# Nanobody substitutions against a YcxB family protein

The target is a YcxB family protein from Chitinophagaceae.

Target sequence: MGEAIEYHFDNDYLLMKGQSFNFELSWNKVYKVTKTKNWILIWQNNQIATPIPRRDIDEELITHLRGTLNGHKVKNNL

Starting nanobody, numbered sequentially along the chain: EVQLLESGGGLVQAGDSLRLSCAASGRTLENYAMGWFRQAPGKEREFVAAIKLGDGTTYYADSVKGRFTISRDNAKNTVYLQMNSLKPEDTAIYYCAARRAYTTVPFPAAKGYDYWGQGTQVTVSS

Co-folded model of the target and the binder:
């Protein structure tokens, strides 16, 4: 049982909300976004990524995120 | 930053219909969803329905599917809950709530909602 981190996909930023923190990451500071078997990876550079569990992301969220990333010209394979 | 005001509650008989309204104050809520929760005395708050304000996508608890309809009027910043075929077990305080539309929090989870109204009482007599 891990801590519950909420991910909010705003038009301008990703918001990560934990029990003790809120953190915003503007899409214009995101290097790329990749999809793996178990994760959606939000890369800040070519070495550091924030992982989001795929089990928490349904098809509707993927479609929304793809549109947001494309609108900000962020490379992605979603 | 967002204020929610419910209206339309009351006392009705089983089988009757009732329409709840929730007006949101202020800004454009395109990236939000709004919905309804209810709480009967001695029970936990339970999800009823939600609607995404940007595209109109709806979600319903199984217990109300086919009887309740959620809708929106974005020009008035208002959502409605049309409740048909009411049953005594629908008796509760109904709370309007709002959240961001695109999150990893499931719509039935109350923790995902940032703004709450004061509630309006619905009582269904047999």
């Amino acid at each position: 049982m891990g801590e519950a981190i909420e991910y909010h996909f705003d038009n301008d930023y990703l918001l990560m909300k934990g029990q003790s923190f809120n953190f915003e990451l503007s899409w214009n500071k995101v290097y790329k976004v990749t999809k793996t078997k178990n994760w959606i990876l939000i890369w800040q550079n070519n070495q550091i990524a924030t992982p989001i569990p795929r089990r928490d992301i349904d098809e509707e969220l993927i479609t929304h995120l793809r549109g947001t990333l494309n609108g900000h010209k962020v490379k992605n394979n979603l | 930053e967002v204020q929610l005001l419910e209206s339309g509650g009351g006392l009705v008989q089983a089988g009757d219909s009732l329409r709840l309204s929730c007006a949101a104050s202020g800004r454009t809520l395109e990236n939000y969803a709004m919905g309804w929760f209810r709480q009967a005395p001695g029970k936990e708050r339970e999800f009823v329905a939600a609607i995404k304000l940007g595209d109109g996508t709806t979600y319903y608890a199984d217990s109300v599917k086919g009887r309740f309809t959620i809708s929106r009027d974005n020009a008035k910043n208002t959502v409605y809950l049309q409740m048909n075929s009411l049953k005594p077990e629908d008796t509760a305080i109904y709370y309007c709530a709002a959240r961001r539309a695109y999150t990893t929090v499931p719509f039935p989870a109350a923790k995902g909602y940032d703004y709450w109204g004061q509630g309006t009482q619905v009582t269904v007599s047999s």

All structures and outcomes here are predictions from a structural model, plausible but not verified by experiment.

## CDR3 and the target's strand

Round 1. What does changing the binder's threonine 103 to isoleucine do?

Result: The design ranks about the same, so the parent, the best design so far, stays. Both side chains pack against target His8, suggesting that the hydroxyl is dispensable. Nearby, binder Arg100 loses touch with target His8 and Tyr13.

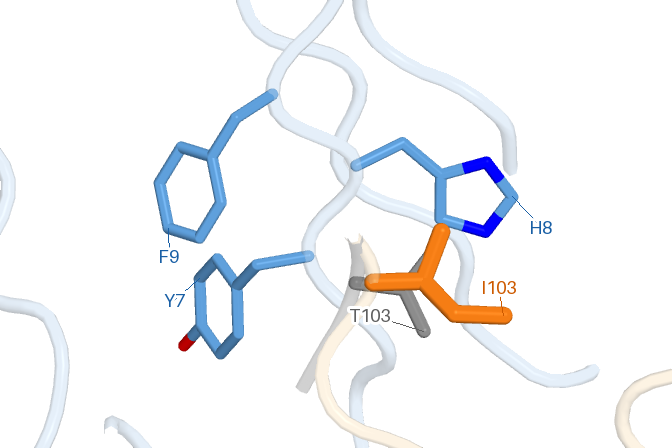
Threonine 103 to isoleucine beside target Tyr7, His8 and Phe9, with the old side chain gray, the new one orange and target residues blue. Each close-up shows one of several predicted models, with close polar atoms joined by dashes; the description keeps to bonds found in a majority of the models.

Round 2. How does the binder fare with arginine 100 to asparagine?

Result: It ranks higher and becomes the parent. Arginine packs on target His8, forms a salt bridge with Asp10 and hydrogen-bonds to Tyr13, whereas asparagine only grazes the surface. Elsewhere, binder Lys52 gains packing on target Glu60, and binder Lys111 pairs with target Glu6. The shorter side chain may let the nanobody settle better overall.

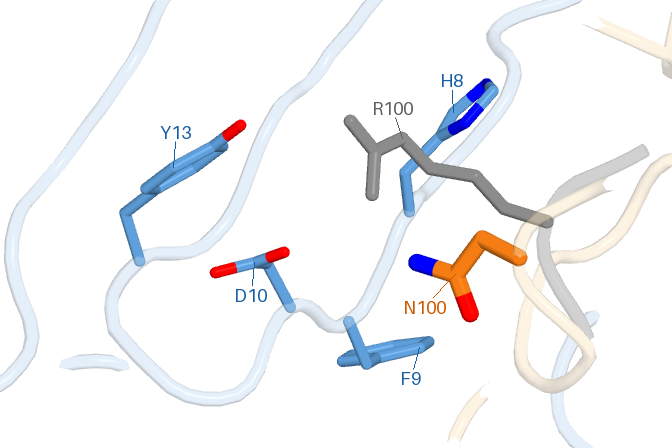
Arginine 100 to asparagine, with target His8, Phe9, Asp10 and Tyr13.

Round 3. What follows from changing the binder's tyrosine 102 to proline?

Result: The variant ranks far lower, with no reliable pose. Tyrosine pairs its backbone with that of target Phe9 and rests against Leu61 and His64 on the target's helix. Proline lacks both the aromatic ring and a backbone NH, so it could disrupt either interaction.

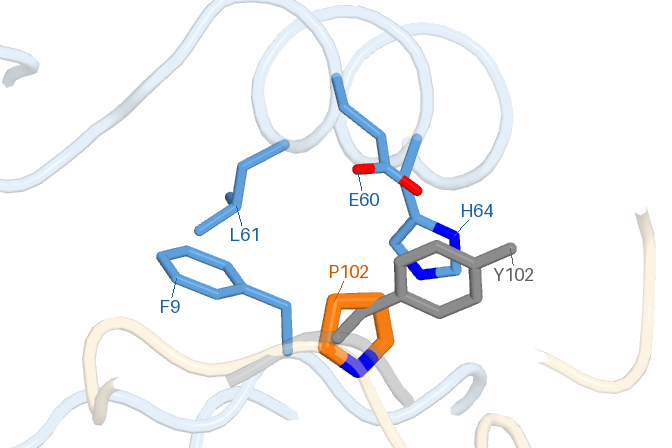
Tyrosine 102 to proline, with target Phe9, Glu60, Leu61 and His64.

## CDR2 and the acidic patch

Round 4. Does changing the binder's tyrosine 59 to tryptophan matter?

Result: The ranking is essentially unchanged, and the parent stays. Tyrosine only brushes target Glu60 in this parent, and tryptophan makes no lasting contact. Binder Asn100 gains a hydrogen bond to target Phe9's backbone while binder Lys52 loses its packing on Glu60, changes that may offset each other.

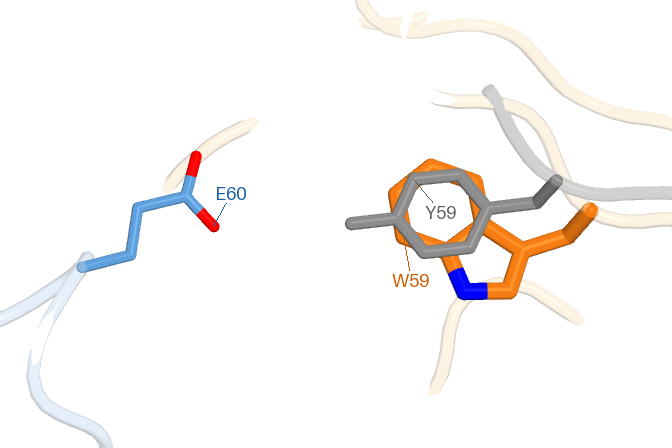
Tyrosine 59 to tryptophan near target Glu60.

Round 5. What about the binder's lysine 52 to arginine?

Result: Arginine ranks higher and is carried forward. Lysine packs against target Glu60 and forms a salt bridge with it; arginine pairs with target Asp58 instead. Its longer reach and broad, charged tip probably suit this cluster of carboxylates better.

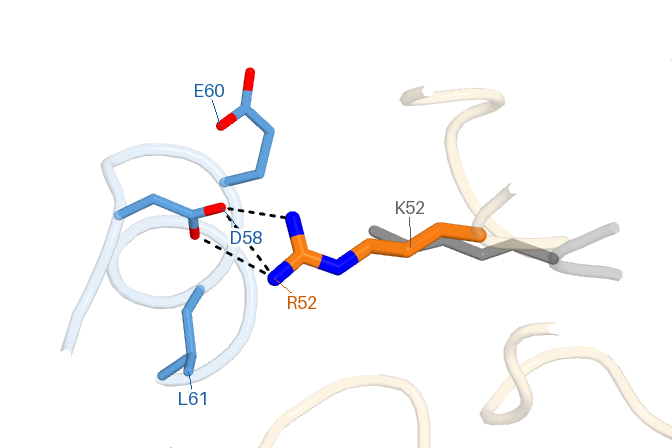
Lysine 52 to arginine, with target Asp58, Glu60 and Leu61.

## The middle of CDR3

Round 6. How does the binder respond to tyrosine 102 to threonine?

Result: It ranks far lower, and the model cannot place it with confidence. Unlike proline, threonine could keep the backbone hydrogen bonding to target Phe9. Both replacements lack the ring, which suggests that packing against target Leu61 and His64 is important.

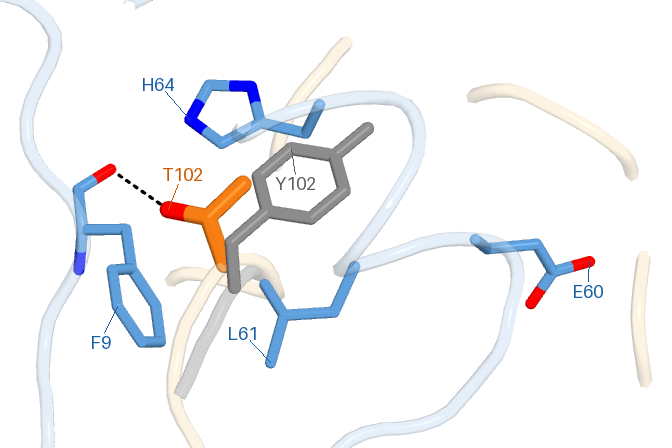
Tyrosine 102 to threonine, with target Phe9, Glu60, Leu61 and His64.

Round 7. What happens on changing the binder's threonine 104 to arginine?

Result: This substitution ranks far lower and yields no dependable pose. Threonine bonds to the backbone of target Tyr7 through both its own backbone and its hydroxyl, and packs against Tyr7 and Asp56. Arginine is probably too long for this space, despite the acidic neighbour.

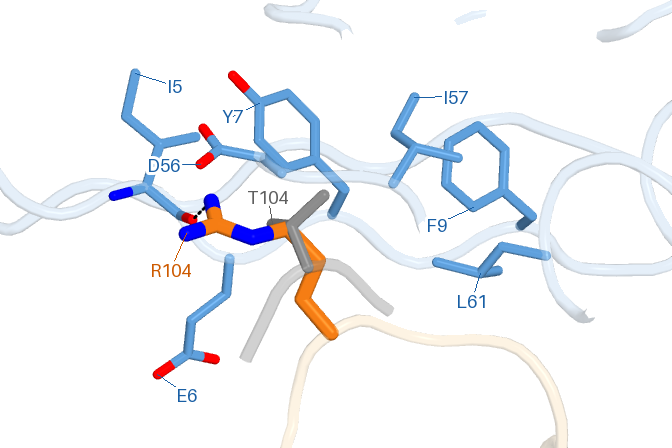
Threonine 104 to arginine, with target Tyr7, Phe9, Asp56 and Ile57.

Round 8. Where does the binder's threonine 103 to glutamine rank?

Result: Far lower than the parent. Glutamine keeps the packing on target His8 and even adds a hydrogen bond to it, so the contacts do not explain the drop. Threonine and isoleucine both branch at the beta carbon, which favors an extended backbone; glutamine may support that shape less well.

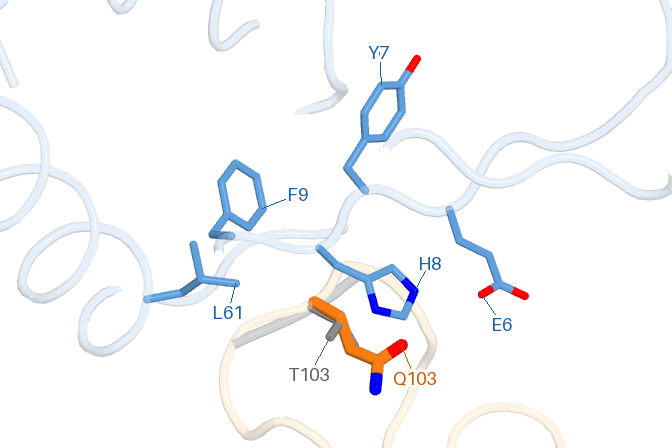
Threonine 103 to glutamine, with target Tyr7, His8 and Phe9.

Round 9. And the binder's threonine 104 to isoleucine?

Result: The design ranks far lower, without a trustworthy pose. Isoleucine keeps the branching but is larger and has no hydroxyl to offer the backbone of target Tyr7. A swap tolerated at binder position 103 is costly here, probably because this site needs a small, polar side chain.

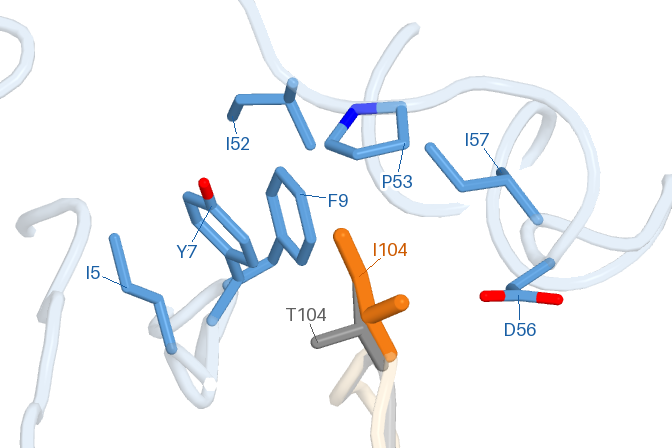
Threonine 104 to isoleucine, with target Tyr7, Phe9, Ile52 and Asp56.

## Across CDR1, CDR2 and CDR3

Round 10. What is the effect of the binder's CDR1 substitution asparagine 31 to phenylalanine?

Result: It ranks lower. Asparagine hydrogen-bonds to Asn11 in a target loop. The phenylalanine ring cannot make that bond and finds no stable contact in exchange, which likely accounts for the decline.

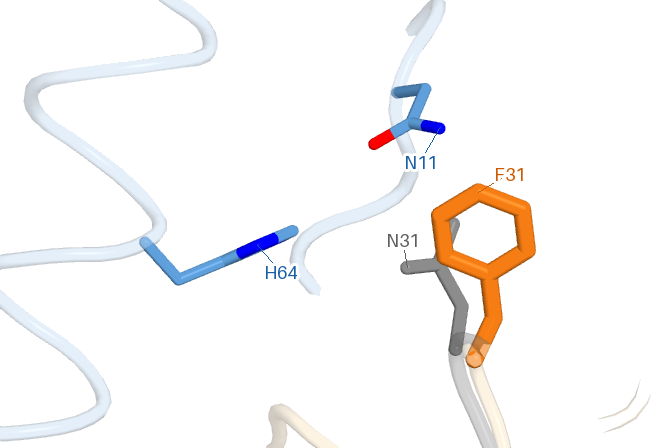
Asparagine 31 to phenylalanine, with target Asn11 and His64.

Round 11. What comes of changing the binder's phenylalanine 107 to proline in CDR3?

Result: Proline ranks far lower, and no convincing pose emerges. Phenylalanine has no persistent contact with the target, so the contacts offer no explanation. Its ring may support the fold of CDR3, or proline, placed right after binder Pro106, may distort the loop.

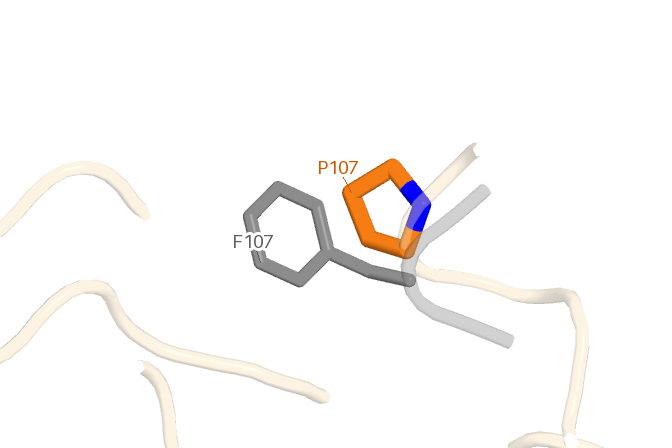
Phenylalanine 107 to proline, with no target residue near enough to draw.

Round 12. How does the binder do with arginine 52 to serine?

Result: It ranks far lower, and its placement becomes uncertain. Serine is too short and lacks the charge to replace the salt bridge with target Asp58. Together with the lysine comparison, this suggests that the position needs a long, positive side chain.

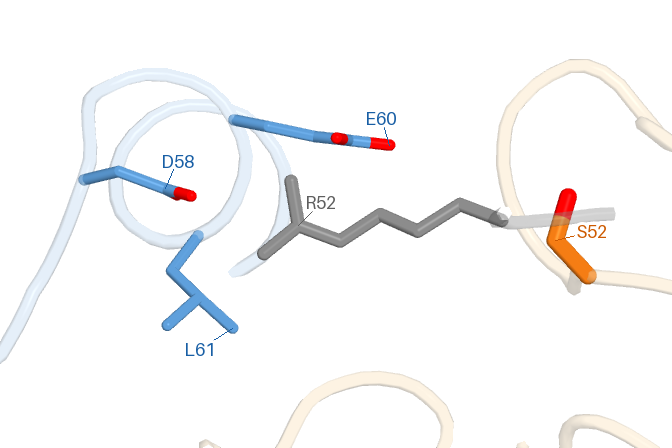
Arginine 52 to serine, with target Asp58, Glu60 and Leu61.

Round 13. What does the binder's CDR3 substitution lysine 111 to valine bring?

Result: The variant ranks lower. Lysine forms a salt bridge with Glu6 on the target's strand, while the short, uncharged valine hardly reaches it. Losing that charge pair is the likely cost.

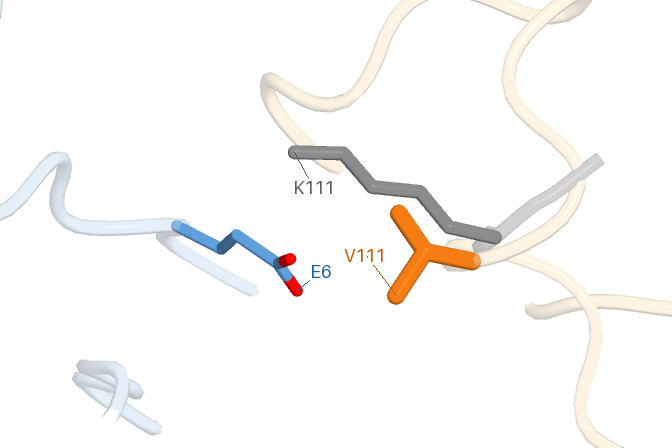
Lysine 111 to valine near target Glu6.

## CDR2 at the helix, CDR3 at the strand

Round 14. What happens with the binder's aspartate 55 to phenylalanine?

Result: The design ranks far higher and becomes the parent. Aspartate makes only glancing contact with target Glu60, which shares its negative charge. Phenylalanine packs against Glu60 and Thr63 on the helix. Binder Arg52 now packs on Glu60 too, and binder Thr57 hydrogen-bonds to it. Charge relief and new packing may both contribute.

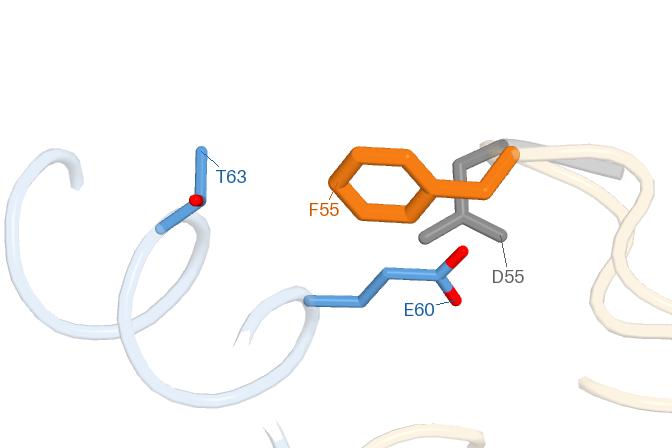
Aspartate 55 to phenylalanine, with target Glu60 and Thr63.

Round 15. How does the binder's threonine 57 to arginine compare?

Result: It ranks lower than the new parent. Threonine hydrogen-bonds to target Glu60, whereas arginine merely lies against it, forming no salt bridge. A well-placed hydroxyl appears more useful here than another positive charge.

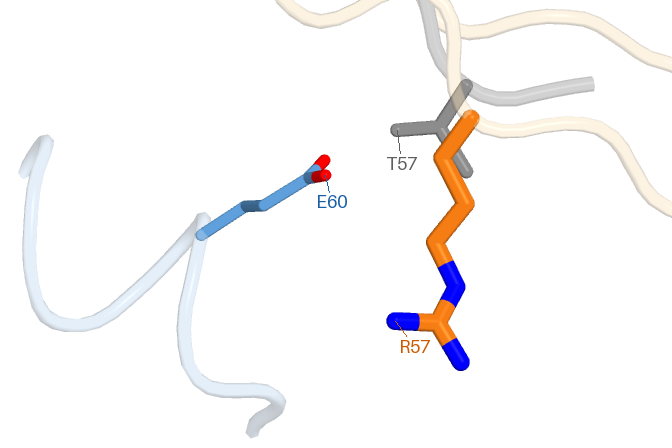
Threonine 57 to arginine beside target Glu60.

Round 16. What follows from the binder's threonine 104 to aspartate?

Result: Aspartate ranks far lower. It keeps the hydrogen bonds and packing with target Tyr7, but trades target Asp56 for Ile57. The wider interface shifts: binder Tyr59, Pro106 and Asp114 gain contacts, while binder Asn31, Phe55 and Lys111 lose theirs with target Asn11, Thr63 and Glu6, respectively. A negative charge near target Asp56 may be unfavorable, so hydrogen bonding alone seems insufficient.

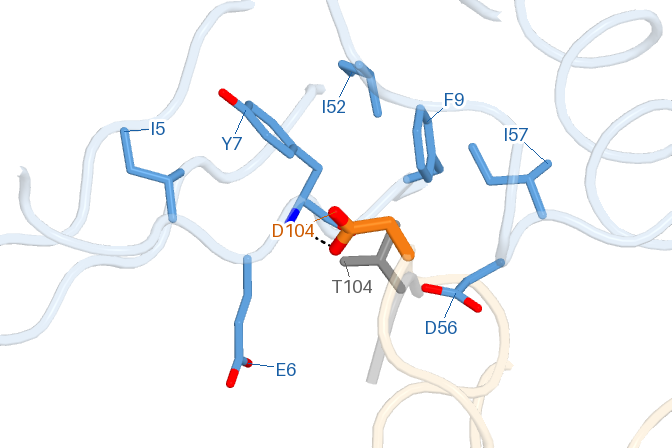
Threonine 104 to aspartate, with target Tyr7, Phe9, Asp56 and Ile57.

Round 17. What does changing the binder's phenylalanine 55 to glycine do?

Result: It ranks far lower, with no well-defined pose. Glycine has no side chain to cover target Glu60 and Thr63, and may also loosen the loop. Since it too is uncharged, phenylalanine's advantage probably goes beyond removing aspartate's charge.

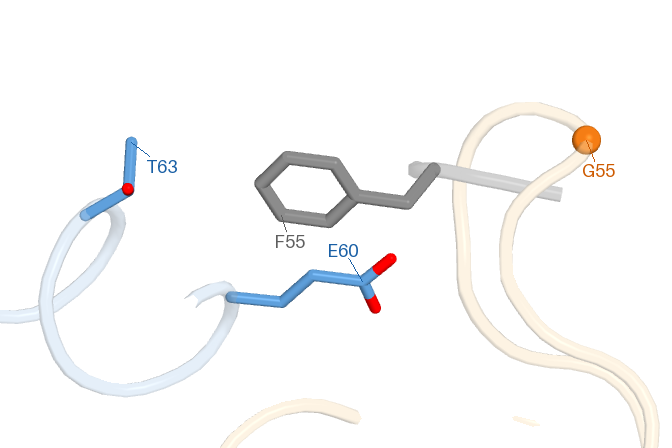
Phenylalanine 55 to glycine, with the variant laid onto the parent's pose beside target Glu60 and Thr63.

Round 18. How does the binder fare with threonine 103 to methionine?

Result: Methionine ranks far lower. It still packs on target His8, so the contacts leave the drop unexplained. Like glutamine, it is long and unbranched at the beta carbon, supporting the inference that shape matters more here than polarity.

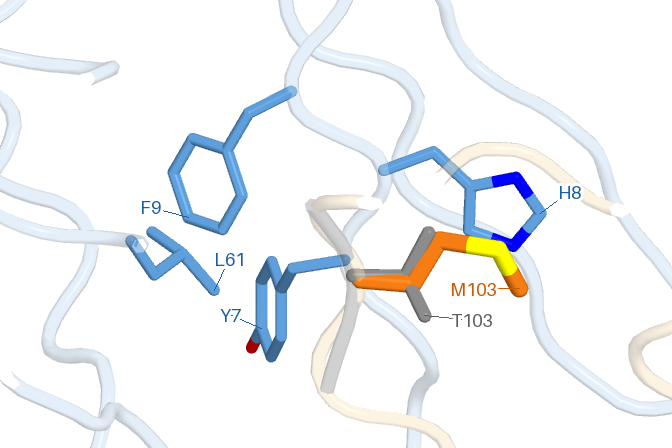
Threonine 103 to methionine, with target Tyr7, His8 and Phe9.

## What the target wants from a binder

The best design comes from round 14 and carries arginine 100 to asparagine, lysine 52 to arginine and aspartate 55 to phenylalanine. It ranks far higher than the start, and its predicted interface is confident.

Its sequence: EVQLLESGGGLVQAGDSLRLSCAASGRTLENYAMGWFRQAPGKEREFVAAIRLGFGTTYYADSVKGRFTISRDNAKNTVYLQMNSLKPEDTAIYYCAARNAYTTVPFPAAKGYDYWGQGTQVTVSS

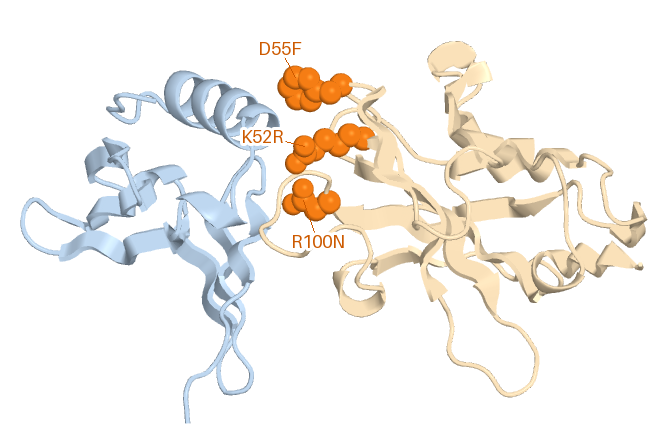
The whole final complex, with the target pale blue, the binder pale orange and side chains that differ from the start as orange spheres.

Along the target's strand, the predictions favor a CDR3 that pairs its backbone with target Tyr7 and Phe9. On the binder, that means an aromatic Tyr102 reaching the helix, a beta-branched residue at 103, and the small, neutral hydroxyl side chain of Thr104. Asparagine is preferred to arginine at 100, and Phe107 is worth keeping despite lying away from the target.

At the target's acidic patch and helix, they favor binder Arg52 pairing with target Asp58 and Glu60, binder Phe55 covering Glu60 and Thr63, and binder Thr57 hydrogen-bonding to Glu60. At the edges, they favor a polar binder Asn31 for target Asn11 and a positive binder Lys111 for target Glu6.

In the binder, the predictions argue against proline at 102 or 107, shrinking 52, 55 or 102, long unbranched side chains at 103, bulk at 57 or 104, and negative charge at 55 or 104.